Designing a Nanobody Against a HicB Family Protein

The target is a bacterial protein of the HicB family, a predicted nuclease of the RNase H fold. The sequence used here may represent just one of its domains.

Target sequence: MNSYLHYKDYIGSVVFSEDDEVFHGKVIGIKDLLSFEGDSVSALIEDFHDAIDEYLEYCNENGKKPEKPFKGSFNVRIQPDLHRAAALAASASGKTLNAFVEDAIRLNIINTEQQ

The site of interest combines strand residues (Lys26, Ser35, Phe36, Glu37), loop residues (Asp19, Asp20, Leu33, Leu34, Asp39) and a helical surface (Glu46, Asp47, Asp50, Ala51, Glu54, Tyr55, Tyr58). The binder is a nanobody of 119 residues, with three binding loops called CDR1, CDR2 and CDR3.

Starting nanobody: QLQLQESGPGLVKPSETLSLTCTVSGGDVSDSSYRWGWIRQPPGKGLEWIGHINAYGKASYEPSLENRVTISVDTSKNQFSLKLSSVTAADTAVYYCARYNRKGKLTHRGQGTLVTVSS

Predicted complex (target, then binder):
């Protein structure tokens, strides 16, 4: 079971690095490389907060809109045959392609969580 | 296997600008966890911090050098650089590029390069 850190709507994943003798973390779901680290739980959480606060300050000072994770839109590349088959199946079911894909993702997640 | 490699001229004339580049491999200059900077060791003396810059371009410099020093980052080449203007013989030193964590603790140092300021 993996634990995640949460701060100001950002999510951070954490791994232990034996070689560096620290915990390393990354903010997930955004393109920018927001990283943090600490040699204790307290130091790690503080660095996570600091990483996000520095990012938000940078964005504000430069008129940049902060990237938000998991907006529900993303790009995928799939095989042309699969693309066509999904589009046809969606149409036959009275669904948009988006709705068909969302349902398929939901089902796959349910199956993964039951394992 | 982070590696920091200094490059640049080993001889600089007085009043000119000392210019060095650090090439980073096994790491990423855009990583927000770190600051990238320079320290130097004049002959027979201890290490002197020059400054560092974070992934967002926010730099901090040693106050006595602030008027003459610029540190910058080139994310496309994974490099950062030092420019020190109006050099004198007092600027002769071994210059090291370095990586610091967000709290300013030195985490890694390059091998160093000697820069001599001489006519």
């Amino acid at each position: 079971m993996n634990s995640y850190l949460h701060y100001k709507d950002y999510i951070g994943s954490v791994v232990f690095s034996e070689d560096d003798e620290v915990f390393h973390g990354k903010v997930i779901g955004i393109k920018d490389l927001l990283s943090f680290e600490g040699d204790s739980v307290s130091a790690l959480i503080e660095d996570f907060h600091d990483a996000i606060d520095e990012y938000l300050e940078y964005c504000n000072e430069n008129g940049k809109k902060p990237e938000k994770p998991f907006k529900g839109s993303f790009n995928v590349r799939i095989q042309p045959d699969l693309h066509r088959a999904a589009a046809l199946a969606a149409s036959a079911s009275g669904k948009t392609l988006n709705a068909f894909v969302e349902d398929a993702i939901r089902l796959n997640i349910i199956n993964t969580e039951q394992q | 296997q982070l590696q920091l490699q200094e490059s640049g001229p080993g001889l600089v004339k007085p009043s000119e600008t000392l210019s060095l580049t650090c090439t980073v491999s096994g790491g990423d200059v855009s990583d927000s966890s770190y600051r990238w900077g320079w320290i130097r060791q004049p002959p027979g003396k201890g290490l002197e911090w020059i400054g560092h810059i974070n992934a967002y371009g926010k730099a901090s410099y040693e106050p006595s050098l602030e008027n003459r020093v610029t540190i910058s980052v080139d994310t496309s080449k994974n490099q950062f650089s030092l420019k020190l203007s109006s050099v004198t013989a007092a600027d002769t030193a071994v210059y090291y590029c370095a990586r610091y964590n967000r709290k300013g603790k030195l985490t890694h140092r390059g091998q160093g390069t000697l820069v001599t300021v001489s006519s």

Residues are numbered sequentially along each chain, not by an antibody scheme. All structures and outcomes here are computed predictions, untested by experiment. Each round edits the running best, initially the starting nanobody, which has no reliable placement on the target.

Problem 1. What does Tyr56→Ser + Lys103→Asn, in CDR2 and CDR3, do to the starting nanobody?

Solution. It gives a predicted loss and is dropped. An aromatic ring and a positive charge disappear together, but neither design docks convincingly, so contacts cannot say which matters.

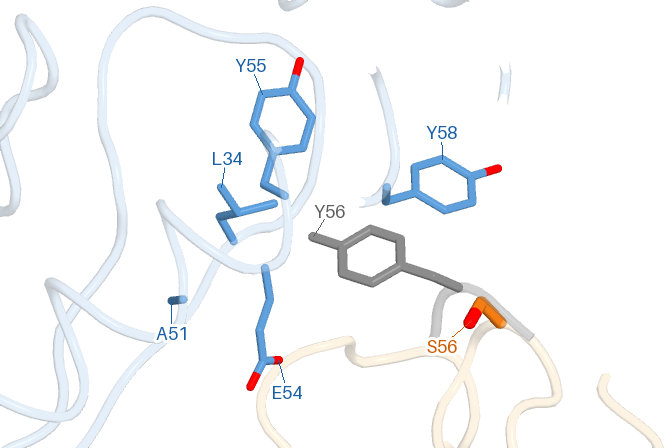
Tyr56→Ser near target Glu54, Tyr55 and Tyr58, with the old side chain gray, the new one orange and target residues blue. In every panel, a dashed line is a polar contact in that particular model; the text counts only contacts that most of the models share.

Problem 2. How does Asp28→Gly + Arg102→Glu fare?

Solution. The modelled interaction gets weaker, and the start remains the running best. CDR1 sheds an acid and CDR3 undergoes a charge reversal, with no dependable structure to explain the result.

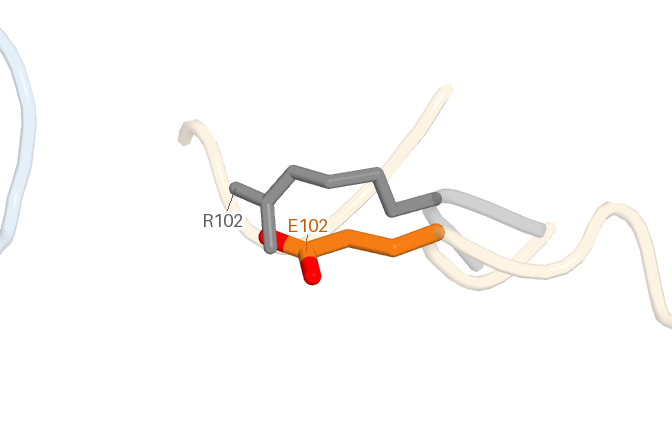
Arg102→Glu, with the old binder laid onto the new pose and no target residue close enough to draw.

Problem 3. What follows from Ser30→Thr + Ser32→Thr + Asn101→Ile?

Solution. A predicted loss follows, so none is kept. All three add branching near the backbone, in CDR1 and CDR3, but the placement stays uncertain and their effects cannot be separated.

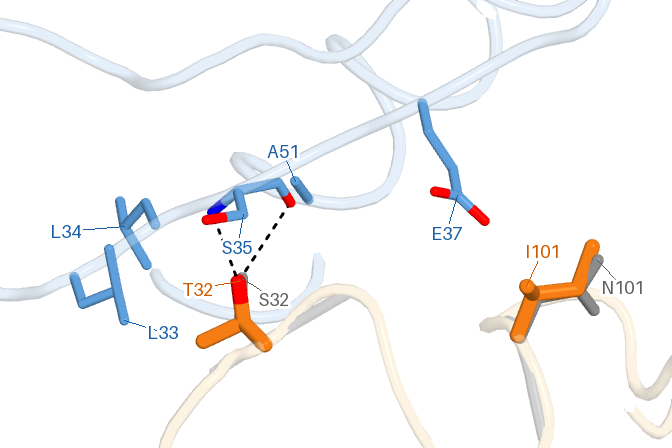
Ser32→Thr + Asn101→Ile near target Leu33, Leu34, Ser35 and Glu37.

Problem 4. What if CDR2 receives Tyr56→Val alone?

Solution. The modelled interaction weakens, and tyrosine stays. A small hydrophobic group seems a poor substitute for the broad ring, although there are no trustworthy contacts to show why.

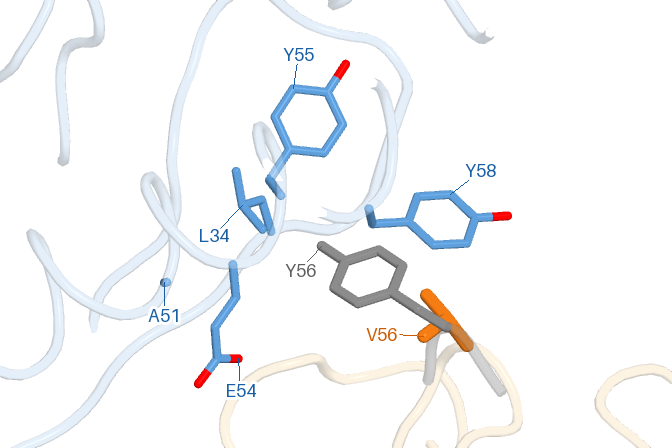
Tyr56→Val beside target Glu54, Tyr55 and Tyr58.

Problem 5. What comes of removing a CDR1 side chain with Ser32→Gly?

Solution. The prediction is essentially unchanged, and the edit is not adopted. A defined contact does emerge, a hydrogen bond between the backbones of binder Gly32 and target Leu33, but it brings no clear advantage.

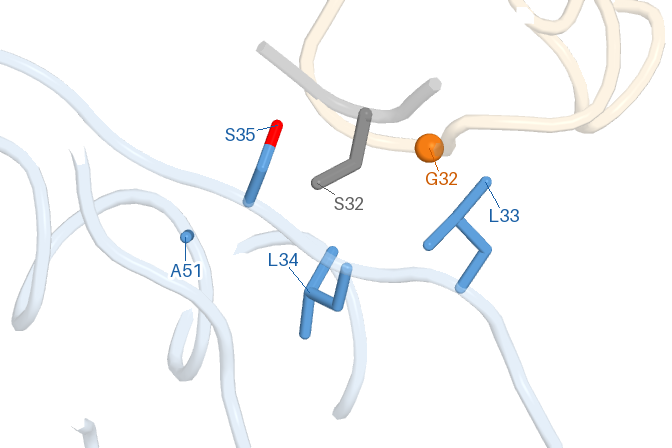
Ser32→Gly beside target Leu33, Leu34 and Ser35.

Problem 6. And what of enlarging that side chain with Ser32→Thr?

Solution. Again the modelled interaction holds level, so serine remains. Binder Thr32 hydrogen-bonds to the backbone of target Leu33 and rests against target Leu34. Plausible contacts alone do not guarantee a better design.

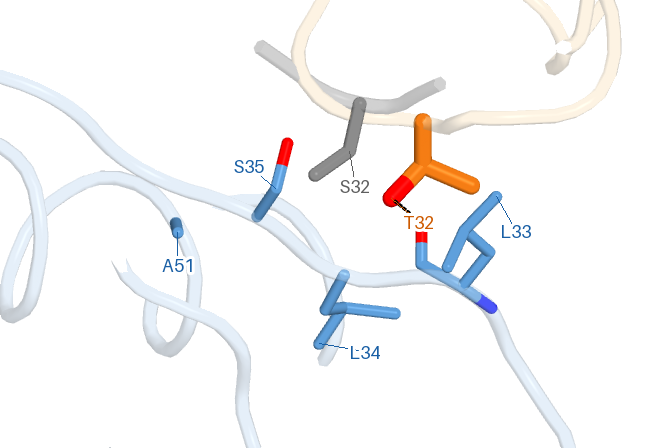
Ser32→Thr with target Leu33, Leu34, Ser35 and Ala51.

Problem 7. Does Ser30→Gly, also in CDR1, make a difference?

Solution. No appreciable change is predicted, and the start stays in place. Glycine allows more backbone freedom, but the nanobody still lacks a settled position.

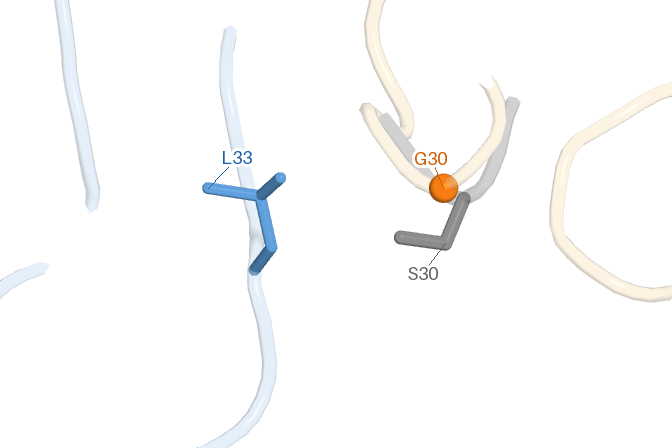
Ser30→Gly near target Leu33.

Problem 8. How does CDR3 respond to Asn101→Tyr?

Solution. The round ends in a predicted loss, and asparagine is retained. The larger ring may be hard to accommodate, though that is a guess without a reliable complex.

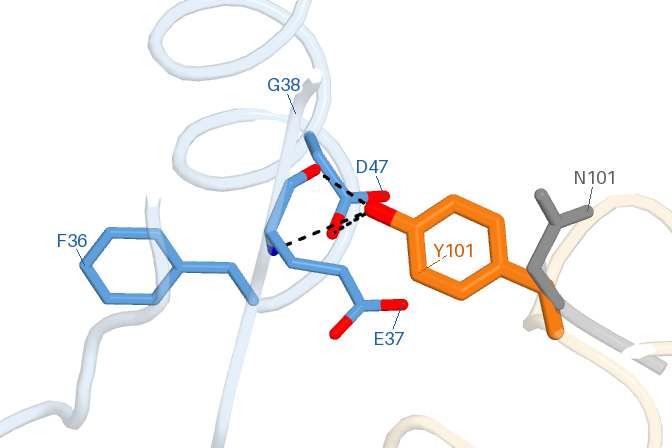
Asn101→Tyr near target Phe36, Glu37 and Asp47.

Problem 9. What happens when Asp31→Arg reverses a charge in CDR1?

Solution. The modelled interaction gets stronger, making this the running best. Binder Arg31 only grazes target Leu33 and Ser35, so its own contacts explain little. Replacing an acid with a base may ease the approach to this acidic site. The nanobody now has a defined position, with CDR1 along target Leu33 to Phe36 and binder Lys103 forming salt bridges to target Glu46 and Asp50.

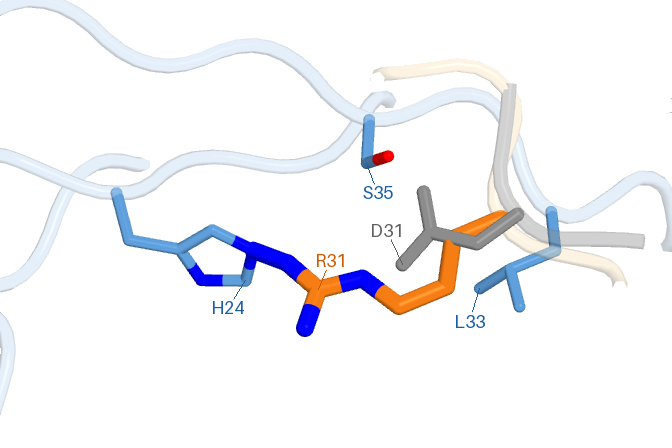
Asp31→Arg beside target His24, Leu33 and Ser35.

Problem 10. With Arg31 carried forward, what does Asp28→Leu + Ser33→Leu + Lys103→Ala do?

Solution. It causes a large predicted loss and is discarded. Beforehand, binder Asp28 merely brushes target Leu33, binder Ser33 hydrogen-bonds to target Ser35 and Phe36, and binder Lys103 pairs with the helix acids. Afterwards no credible placement remains. Crowding at position 33 and the lost salt bridges are both reasonable suspects.

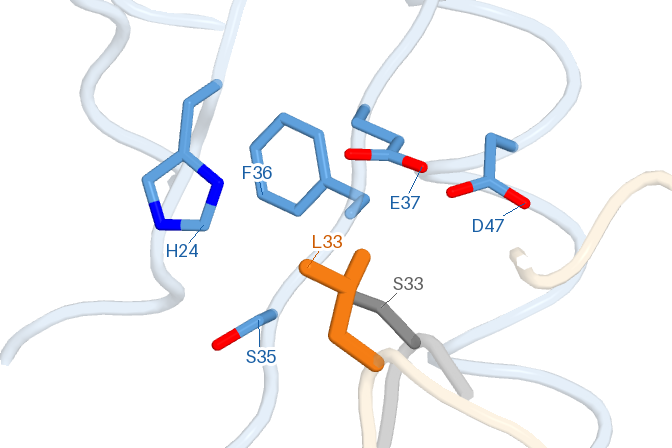
Ser33→Leu among target Ser35, Phe36 and Glu37.

Problem 11. What is the effect of Ser32→Gln + Ser33→Tyr in CDR1?

Solution. The modelled interaction becomes far weaker, and both serines stay. They lie close against the target backbone, binder Ser32 bonding to target Leu33 and Ser35, and binder Ser33 to target Ser35 and Phe36. Larger side chains probably prevent that approach, which would explain why the docking becomes uncertain.

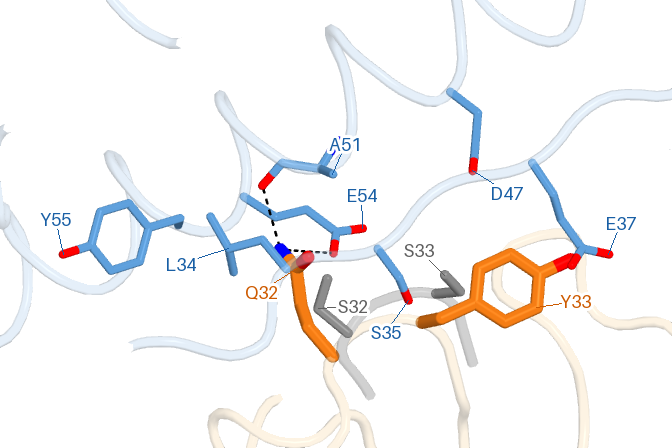
Ser32→Gln + Ser33→Tyr near target Leu34, Ser35, Glu37 and Glu54.

Problem 12. Where does Ser33→Ala lead?

Solution. It leads to a predicted gain and joins the running best. The hydrogen bonds of the serine hydroxyl vanish, yet binder Ala33 keeps its backbone bond to target Ser35 and nestles against both that residue and Phe36. Burying a hydroxyl means stripping away its water, so this snug spot may be better served by a plain methyl group.

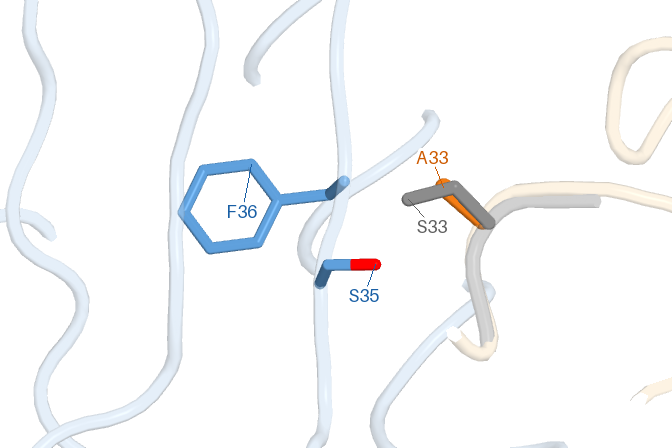
Ser33→Ala beside target Ser35 and Phe36.

Problem 13. What should we expect from Arg102→Met in CDR3?

Solution. The predicted loss is large, so arginine stays. Binder Arg102 forms salt bridges with target Asp47 and Glu54, lies across Asp50 and Ala51, and hydrogen-bonds to the backbone of target Ser35, linking helix and strand. With methionine, the complex is no longer well defined. This single edit suggests that a long side chain is insufficient without arginine's charge and hydrogen-bond donors.

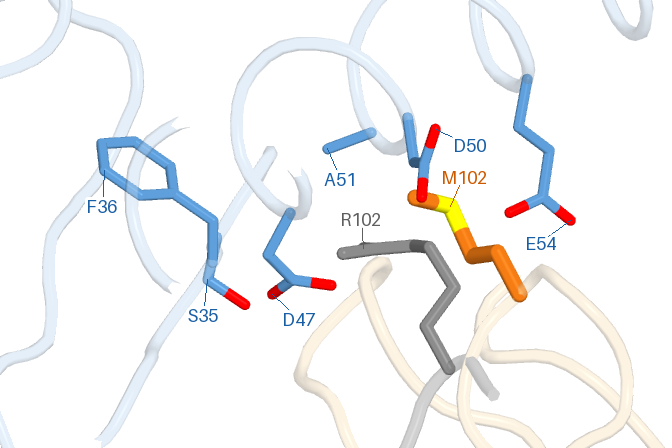
Arg102→Met among target Ser35, Asp47, Asp50 and Glu54.

Problem 14. How does Arg31→Gln + Ala33→Ser + Tyr56→Glu compare with the running best?

Solution. Its modelled interaction is much weaker, and it is set aside. In the running best, binder Arg31 leans on target Leu33, binder Ala33 on target Ser35 and Phe36, and binder Tyr56 on target Glu54, Tyr55 and Tyr58. The variant has no dependable placement. It undoes the alanine gain, removes a positive charge and puts an acid where a ring meets target Glu54, and each could contribute.

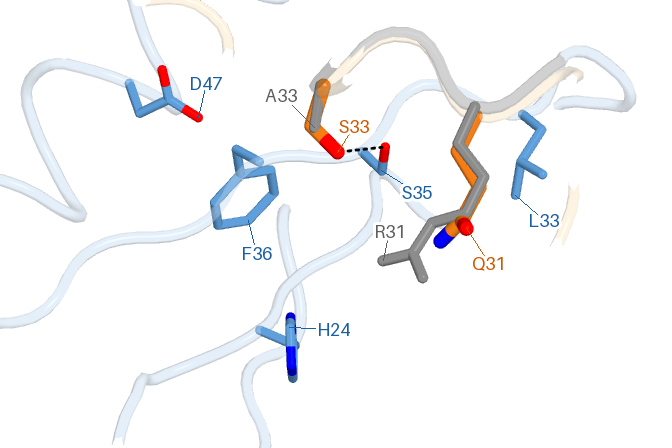
Arg31→Gln + Ala33→Ser near target Leu33, Ser35 and Phe36.

Problem 15. What results from Ser32→Thr + Lys103→Arg?

Solution. The modelled interaction strengthens, and both edits are carried forward. Binder Thr32 keeps serine's hydrogen bonds to target Ser35, adding a backbone bond to target Leu33 and packing against Leu34. Binder Arg103 preserves the salt bridges to target Glu46 and Asp50 and also rests on Glu46. Threonine alone makes no clear difference in round 6, but the background has since changed, so neither edit can claim the credit.

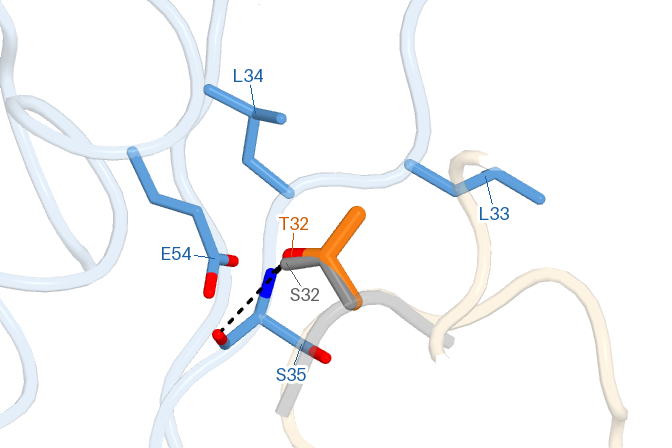
Ser32→Thr beside target Leu33, Leu34, Ser35 and Glu54.

Problem 16. What if CDR1 gives up two hydroxyls through Thr32→Val + Tyr34→Phe?

Solution. A large predicted loss results, and the pair is rejected. Binder Thr32 hydrogen-bonds to the backbone of target Ser35, and binder Tyr34 bonds to and lies against target Glu37. Their replacements have similar shapes, yet the nanobody no longer docks reliably. That points to lost polar contacts, without showing which hydroxyl matters.

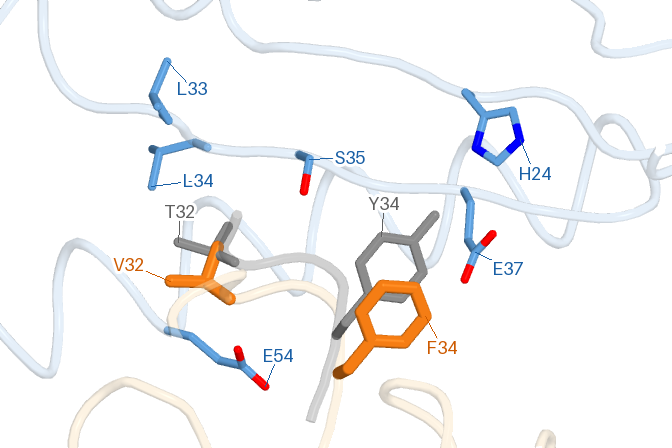
Thr32→Val + Tyr34→Phe near target Leu34, Ser35 and Glu37.

Problem 17. How does Tyr34→Ala + Asn101→Thr + Arg103→Lys turn out?

Solution. It yields a predicted gain and becomes the running best. Binder Ala34 gives up tyrosine's hold on target Glu37 and makes no lasting contact, while the unedited binder Arg99 gains a salt bridge to that acid. Removing the ring may give the arginine access. Binder Thr101, like asparagine, only skims target Glu37, and binder Lys103 keeps the salt bridges while losing arginine's packing. No edit is isolated, but Tyr34 appears dispensable here, which turns suspicion for the previous loss toward position 32.

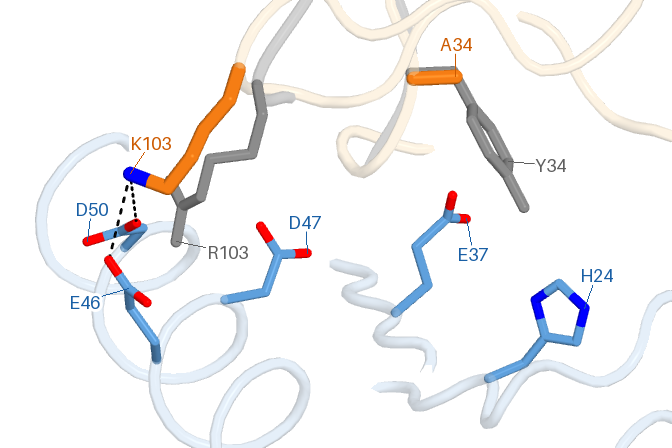
Tyr34→Ala + Arg103→Lys with target Glu37, Glu46 and Asp50.

The design from round 17 is the overall best, a large predicted gain over the start with a confidently modelled interface. It carries Asp31→Arg + Ser32→Thr + Ser33→Ala + Tyr34→Ala + Asn101→Thr.

Final nanobody: QLQLQESGPGLVKPSETLSLTCTVSGGDVSRTAARWGWIRQPPGKGLEWIGHINAYGKASYEPSLENRVTISVDTSKNQFSLKLSSVTAADTAVYYCARYTRKGKLTHRGQGTLVTVSS

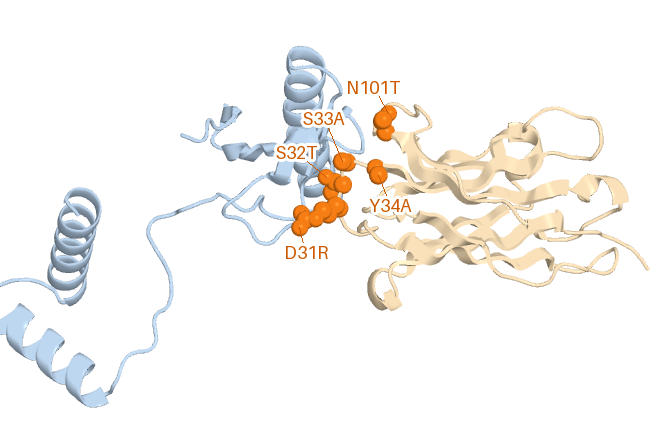
The whole final complex, with the target pale blue, the binder pale orange and side chains that differ from the start as orange spheres.

What, then, does this target want? Along target Leu33 to Phe36, the predictions favor a close fit with CDR1, secured by backbone hydrogen bonds. Binder position 32 suits a small hydroxyl-bearing residue such as threonine, and position 33 suits alanine. Arginine is preferred to aspartate at binder position 31, even though it ends up against the like-charged target Lys26.

Across the acidic surface, the predictions favor positive side chains. Binder Arg102, pairing with target Asp47 and Glu54, has the clearest support. Lysine or arginine at binder position 103 meets target Glu46 and Asp50, while binder Arg35 and Arg99, neither tested by an edit, reach target Glu54 and Glu37 respectively. A small residue at binder position 34 may leave room for that last pairing, and binder Tyr56 supplies a ring to cover target Glu54, Tyr55 and Tyr58.

The predictions argue against exchanging binder Arg102 for a neutral chain or Tyr56 for a small one. Less directly, since the evidence comes from combined edits, they also disfavor bulk at binder positions 32 and 33, valine at 32, and new acids facing the target helix.